Researcher: The target is a DNA-binding MarR family transcriptional regulator from Eubacteriales: MEEQNDQNLNLSECACRSLRMTTRVITQYYDKALRVSGLKSPQFSLLNDICSRENGISVNELADQAMMDQTTVTRNVEILRKKGYVDVNTEDGDSRKKCITVSETGKEKLALAMPHWQEAQSKLEQIVGKEQYVELLKTLSVLRSIN

The starting design is a 94-residue minibinder: RLAEKERAAAGLSRDEAVEAYAAQMRVAFRLLIRQPQGGPPTRTARRFERSFMFYVKLQRDPDVPVEEVRSGLAELLEVVEELEEEVAELEAAQ

Structure prediction before any mutation:
Amino acid sequence: MEEQNDQNLNLSECACRSLRMTTRVITQYYDKALRVSGLKSPQFSLLNDICSRENGISVNELADQAMMDQTTVTRNVEILRKKGYVDVNTEDGDSRKKCITVSETGKEKLALAMPHWQEAQSKLEQIVGKEQYVELLKTLSVLRSIN
Amino acid sequence: RLAEKERAAAGLSRDEAVEAYAAQMRVAFRLLIRQPQGGPPTRTARRFERSFMFYVKLQRDPDVPVEEVRSGLAELLEVVEELEEEVAELEAAQ
Repeated sequence: MEEQNDQNLNLSECACRSLRMTTRVITQYYDKALRVSGLKSPQFSLLNDICSRENGISVNELADQAMMDQTTVTRNVEILRKKGYVDVNTEDGDSRKKCITVSETGKEKLALAMPHWQEAQSKLEQIVGKEQYVELLKTLSVLRSIN
Repeated sequence: RLAEKERAAAGLSRDEAVEAYAAQMRVAFRLLIRQPQGGPPTRTARRFERSFMFYVKLQRDPDVPVEEVRSGLAELLEVVEELEEEVAELEAAQ
């Protein structure tokens, strides 16, 4: 029943613990803003990334662009496909190559969702301050380069 | 009305037109939030979708010709005007 003394264990300064809690809160924040669209934050993000590729995108390219592991990308792409927001096609003569494109319904859904995401983004930037938010993103980029 | 907006865009450099497009897209986003959700797409909603997809193209393609950006901006200005009228009518009816 006794709690750890954060000063002795230094866990209050642990980047992993802090990022995990922050990610959970921010993800819930964006999920709430996107509720009217029916998209969760990772699905919105992937739909946007897929839509930005005029000629389609592979799972590997999408994982690289989104900075997500391929298993998570594959799972969320399948969700988007089942909702009718993306199409997954194989190239002629090679059933192992898959190309992901946005459907017309997916374009409509993204256009519906984007205003709500932008409002949430603007409020978050106001809470943090625009300059501090830019510095936060720079720091996060440095942390991603550790490996 | 479109011709007026085309004249307003005609003097802009490519960078100025892209900046103006982004600013007007943010205006459109704020107006769309104020409208009822879940109805069938209106003519304005379909025009907005085209303007939104052009905005997506502009973010990824530095080679879009300036005349195309200016034309897109004129169209987006029409969409914003229509959205403003729609929001005003809805709020007046309340």

Where do they meet?

Modeller: The binder's second and third helices face a mostly helical site. There the target offers nonpolar Leu110, Ala111, Met114 and Pro115, with Cys51, Ser52, Lys107, Glu108, His116, Gln118 and Glu119 around them. All structures and outcomes here are computed, and none is confirmed by experiment.

Researcher: Each step is compared with the reference, the best design so far. What happens to binding when the binder carries Phe52His?

Modeller: It is predicted to deteriorate sharply. Phe52, on the binder's third helix, rests against the target's Leu110, Ala111 and Met114, whereas the variant has no reliable placement. Histidine is probably too small and polar for that patch.

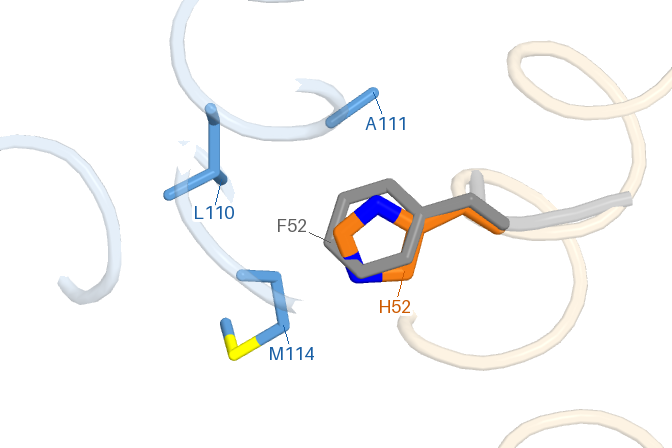
Phe52His overlaid on the reference pose beside Leu110, Ala111 and Met114, with the old side chain gray, the new one orange and these target residues blue. Dashes in these pictures mark polar contacts in a single prediction; a bond that most other predictions lack is treated as absent in the text.

Researcher: Assess whether Phe52Val damages binding.

Modeller: It does; predicted binding suffers badly, and the bound arrangement becomes uncertain. Valine is nonpolar but short, so it probably cannot span the surface the ring covers.

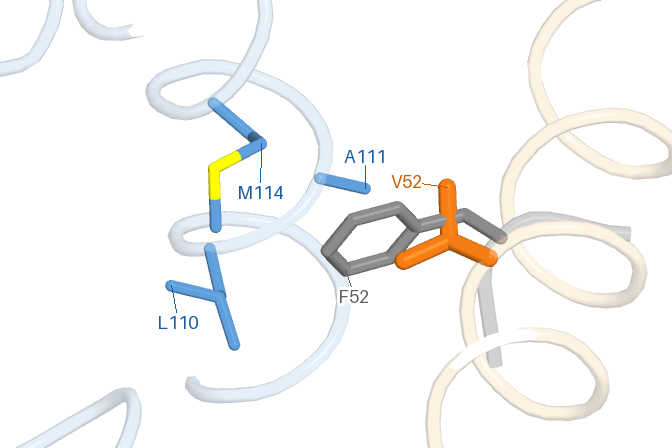
Phe52Val overlaid on the reference pose, with target Leu110, Ala111 and Met114.

Researcher: Weaker or stronger with Phe48Met?

Modeller: Much weaker, in the prediction. The binder's third-helix Phe48 only grazes target Ala111, yet the variant cannot be placed reliably. That slight contact doesn't explain so large a loss.

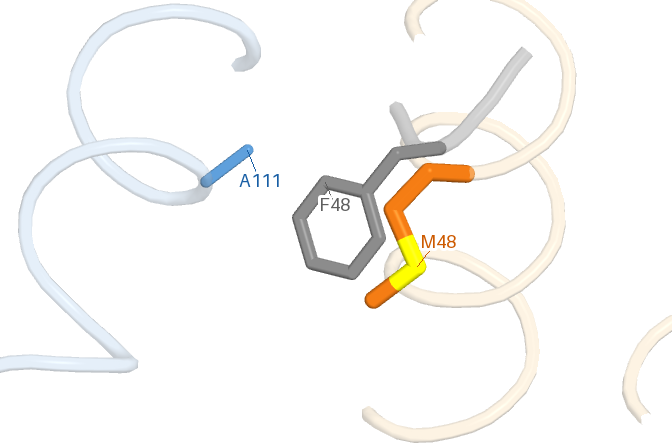
Phe48Met beside target Ala111.

Researcher: Does Phe29Leu give the target a stronger partner?

Modeller: No, a weaker one is predicted. Phe29, on the binder's second helix, lies against target Met114, Pro115 and Gln118. Leucine's contacts are uncertain, but it may cover them less well than a flat ring.

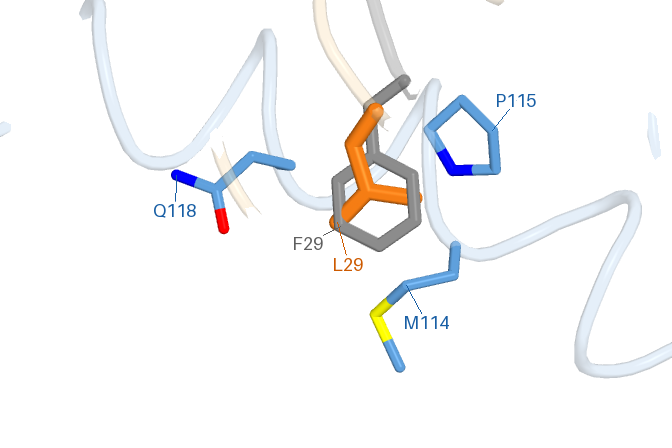
Phe29Leu with target Met114, Pro115 and Gln118.

Researcher: Up, down or flat after Ile33Gly/Arg60Pro?

Modeller: Predicted binding is far down, with no dependable pose. The binder's second-helix Ile33 meets target Pro115, His116 and Glu119, while its third-helix Arg60 brushes target Ser52. Glycine removes a packing side chain, and both replacements can destabilize helices, so either could be responsible.

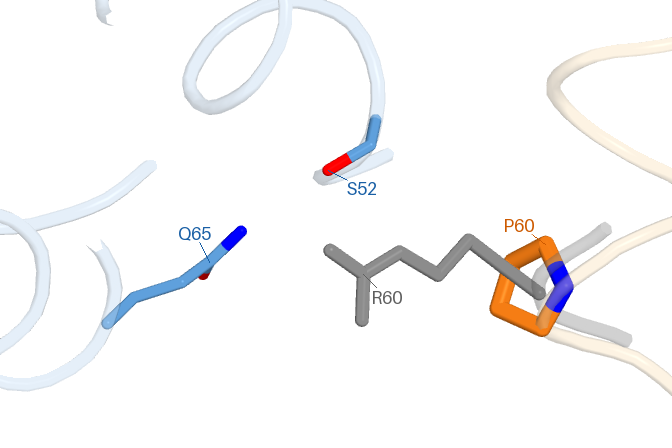
Arg60Pro overlaid on the reference pose, with target Ser52 and Gln65.

Researcher: Would Arg46Glu help or hurt?

Modeller: It is expected to hurt greatly. Arg46, on the binder's third helix, just reaches target Glu108. The variant's position is unresolved, but a negative charge near that glutamate plausibly causes repulsion.

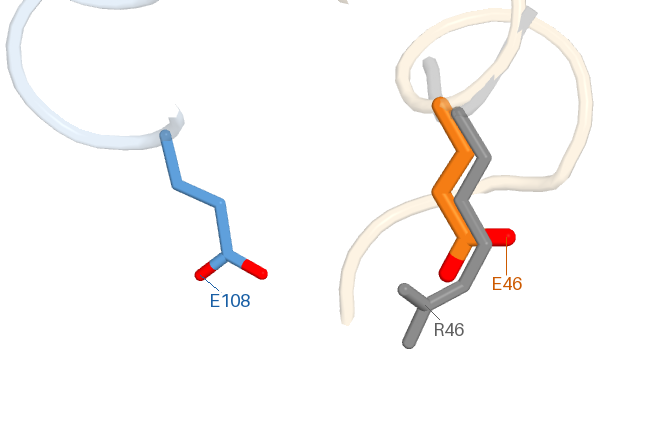
Arg46Glu overlaid on the reference pose, with target Glu108.

Researcher: What happens with Leu32Met/Phe52Pro?

Modeller: Computed binding deteriorates severely, leaving no clear docking arrangement. The binder's second-helix Leu32 ordinarily touches target Pro115. Proline at 52 removes the ring and may distort the third helix, though its effect cannot be separated from methionine's.

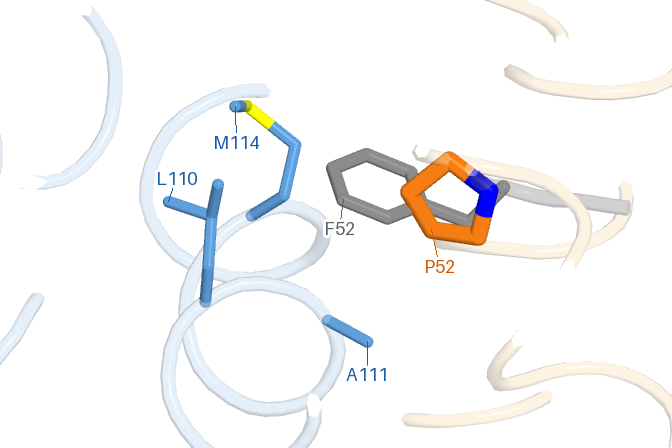
Phe52Pro overlaid on the reference pose, with target Leu110, Ala111 and Met114.

Researcher: Assess whether Ile33Val damages binding.

Modeller: It doesn't; predicted binding improves, and this becomes the reference. Valine touches the same target residues, Pro115, His116 and Glu119. Its smaller branched side chain may fit more comfortably, but the contacts alone don't explain the gain.

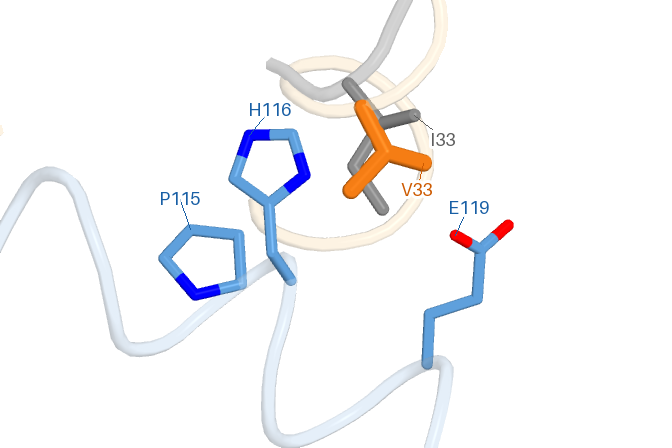
Ile33Val with target Pro115, His116 and Glu119.

Researcher: Weaker or stronger with Pro41Leu/Ala45Gln?

Modeller: Stronger, as modelled, and both changes join the reference. In a binder loop, Pro41 has no consistent target contact, while leucine reaches target Glu108 and Leu112. Position 45, on the binder's third helix, makes no lasting contact before or after. The added packing may explain the gain, but neither change is assessed alone.

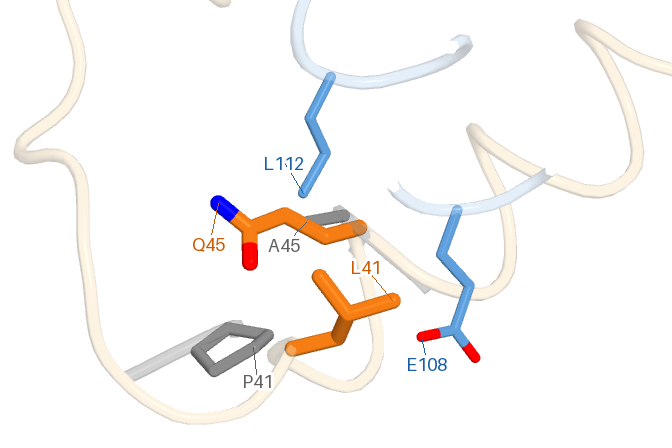
Pro41Leu/Ala45Gln with target Glu108 and Leu112.

Researcher: Does Phe52Leu/Met53Phe make a stronger partner?

Modeller: No, a weaker one by prediction. Leucine at 52 keeps target Ala111 and Met114 but loses Leu110. Next door, phenylalanine at 53 retains methionine's contacts with target Cys51 and Lys107 and picks up Leu110. Elsewhere, binder Leu41 loses target Leu112, and binder Phe48 loses target Ala111, suggesting that the pair disturbs the wider fit.

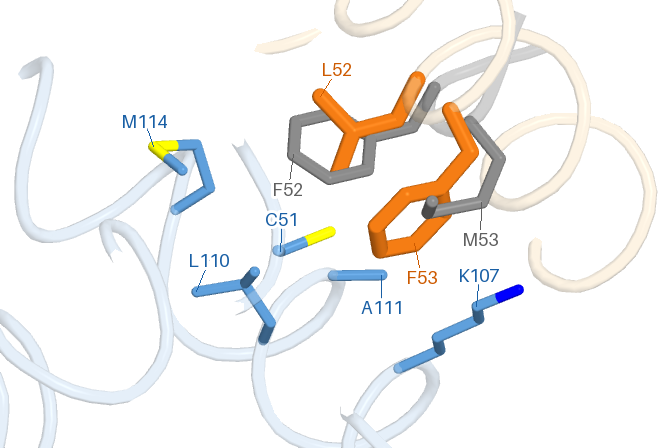
Phe52Leu/Met53Phe with target Cys51, Lys107, Leu110, Ala111 and Met114.

Researcher: Up, down or flat after Val33Gly/Arg46Lys?

Modeller: Far down in the prediction, with no trustworthy placement. In the reference, binder Arg46 now forms a salt bridge with target Glu108. Lysine keeps the charge but has less reach, while glycine removes valine's packing around target Pro115. Either change may contribute.

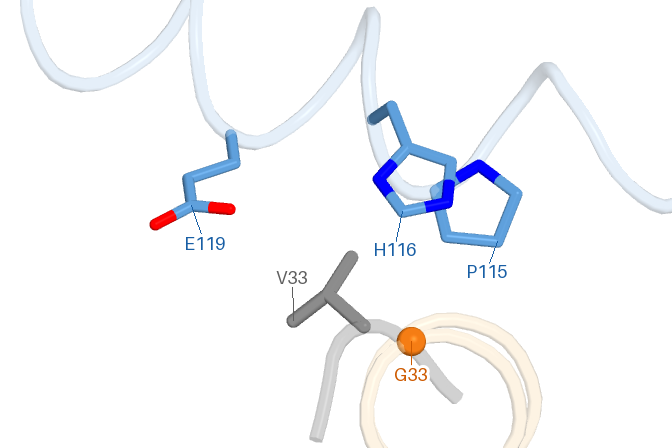
Val33Gly with target Pro115, His116 and Glu119.

Researcher: Would Phe52Asn help or hurt?

Modeller: It hurts modelled binding greatly, and the pose is undetermined. A small polar amide seems a poor substitute for a ring against target Leu110, Ala111 and Met114.

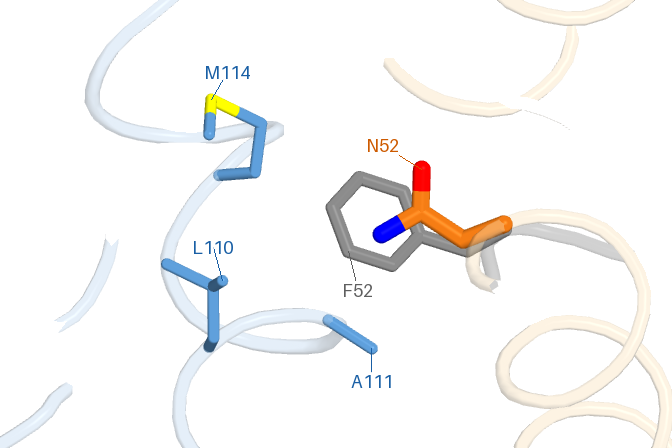
Phe52Asn overlaid on the reference pose, with target Leu110, Ala111 and Met114.

Researcher: What happens with Phe52Tyr/Arg60Ala?

Modeller: Binding is predicted to stay about level, so the reference stands. Tyrosine preserves the ring's contacts with target Leu110, Ala111 and Met114. Binder Arg60 by now lies against target Glu54 and forms a salt bridge with it, whereas alanine merely skims target Ser52. That bridge may be dispensable, unless tyrosine offsets its loss.

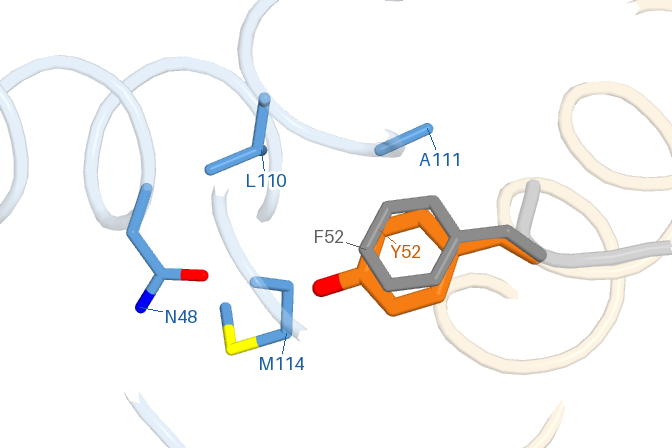
Phe52Tyr with target Asn48, Leu110, Ala111 and Met114.

Researcher: Assess whether Glu49Ala damages binding.

Modeller: It doesn't; computed binding improves, and the change enters the reference. Glu49, on the binder's third helix, touches target Glu108 and Ala111, with its charge near target Glu104 and Glu108. Alanine still touches Glu108 and probably relieves the repulsion. Binder Phe48 also gains contact with target Leu112.

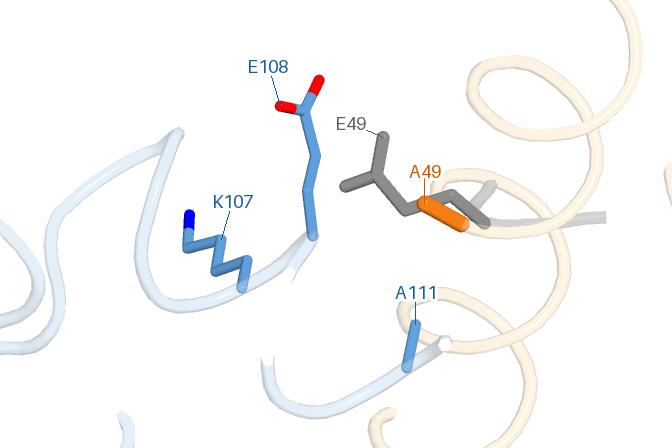
Glu49Ala with target Lys107, Glu108 and Ala111.

Researcher: Weaker or stronger with Phe29Tyr/Phe48Trp?

Modeller: Far weaker, as predicted, with no reliable bound structure. In the reference, binder Phe29 covers target Met114, Pro115 and Gln118, and binder Phe48 meets target Ala111 and Leu112. The added hydroxyl, the larger ring or both may crowd the interface.

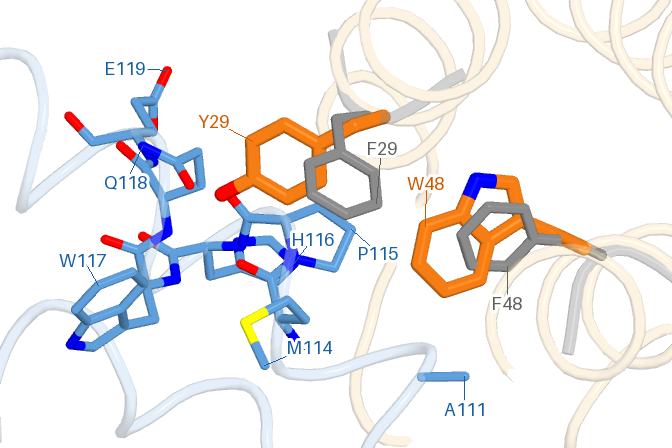
Phe29Tyr/Phe48Trp overlaid on the reference pose, with target residues including Ala111, Met114, Pro115 and Gln118.

Researcher: Does Arg46Trp give the target a stronger partner?

Modeller: No, a weaker one is expected. Tryptophan only grazes target Glu108 and cannot form arginine's salt bridge. Binder Phe48 gains contact with target Pro115, and binder Arg60 hydrogen-bonds to the backbone of target Cys51, but these apparently don't compensate.

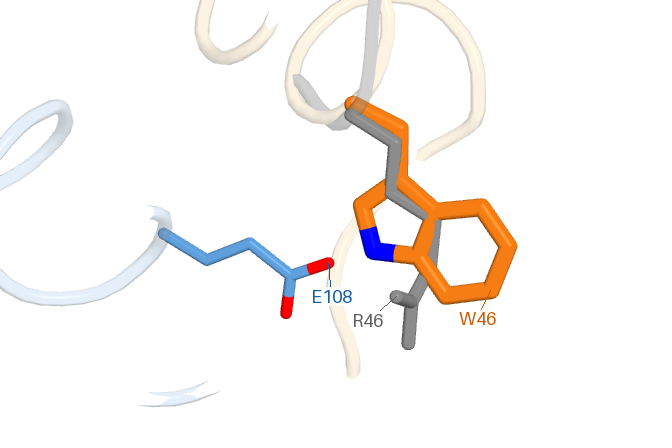
Arg46Trp beside target Glu108.

Researcher: Which design ranks best overall?

Modeller: The one carrying Ile33Val/Pro41Leu/Ala45Gln/Glu49Ala: RLAEKERAAAGLSRDEAVEAYAAQMRVAFRLLVRQPQGGPLTRTQRRFARSFMFYVKLQRDPDVPVEEVRSGLAELLEVVEELEEEVAELEAAQ

Its predicted binding is far better than the starting design's, and its interface is modelled with confidence. In this complex, binder Gln45 touches target Leu112, while the binder's loop residue Gln37 meets target Val36 and hydrogen-bonds to target His116.

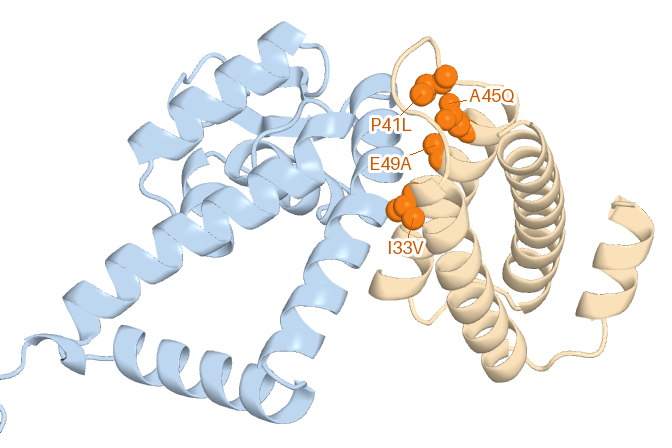
The final complex, with the target pale blue, the binder pale orange and side chains that differ from the start as orange spheres.

Researcher: What does this target want from a binder?

Modeller: The predictions favor nonpolar packing along the target's Leu110 to Pro115 stretch. On the binder, that means phenylalanine at 29, 48 and 52, with tyrosine a possible alternative at 52, and compact valine at 33. Leu32, Leu41 and Met53 extend the packing, though their individual contributions are not isolated. Near target Glu108, the predictions favor arginine at binder position 46 and small, neutral alanine at 49.

They disfavor glutamate at 46 or 49 and smaller replacements for the phenylalanines. Glycine at 33, proline in the third helix and bulkier rings at 29 and 48 also look best avoided, although that evidence comes from paired changes.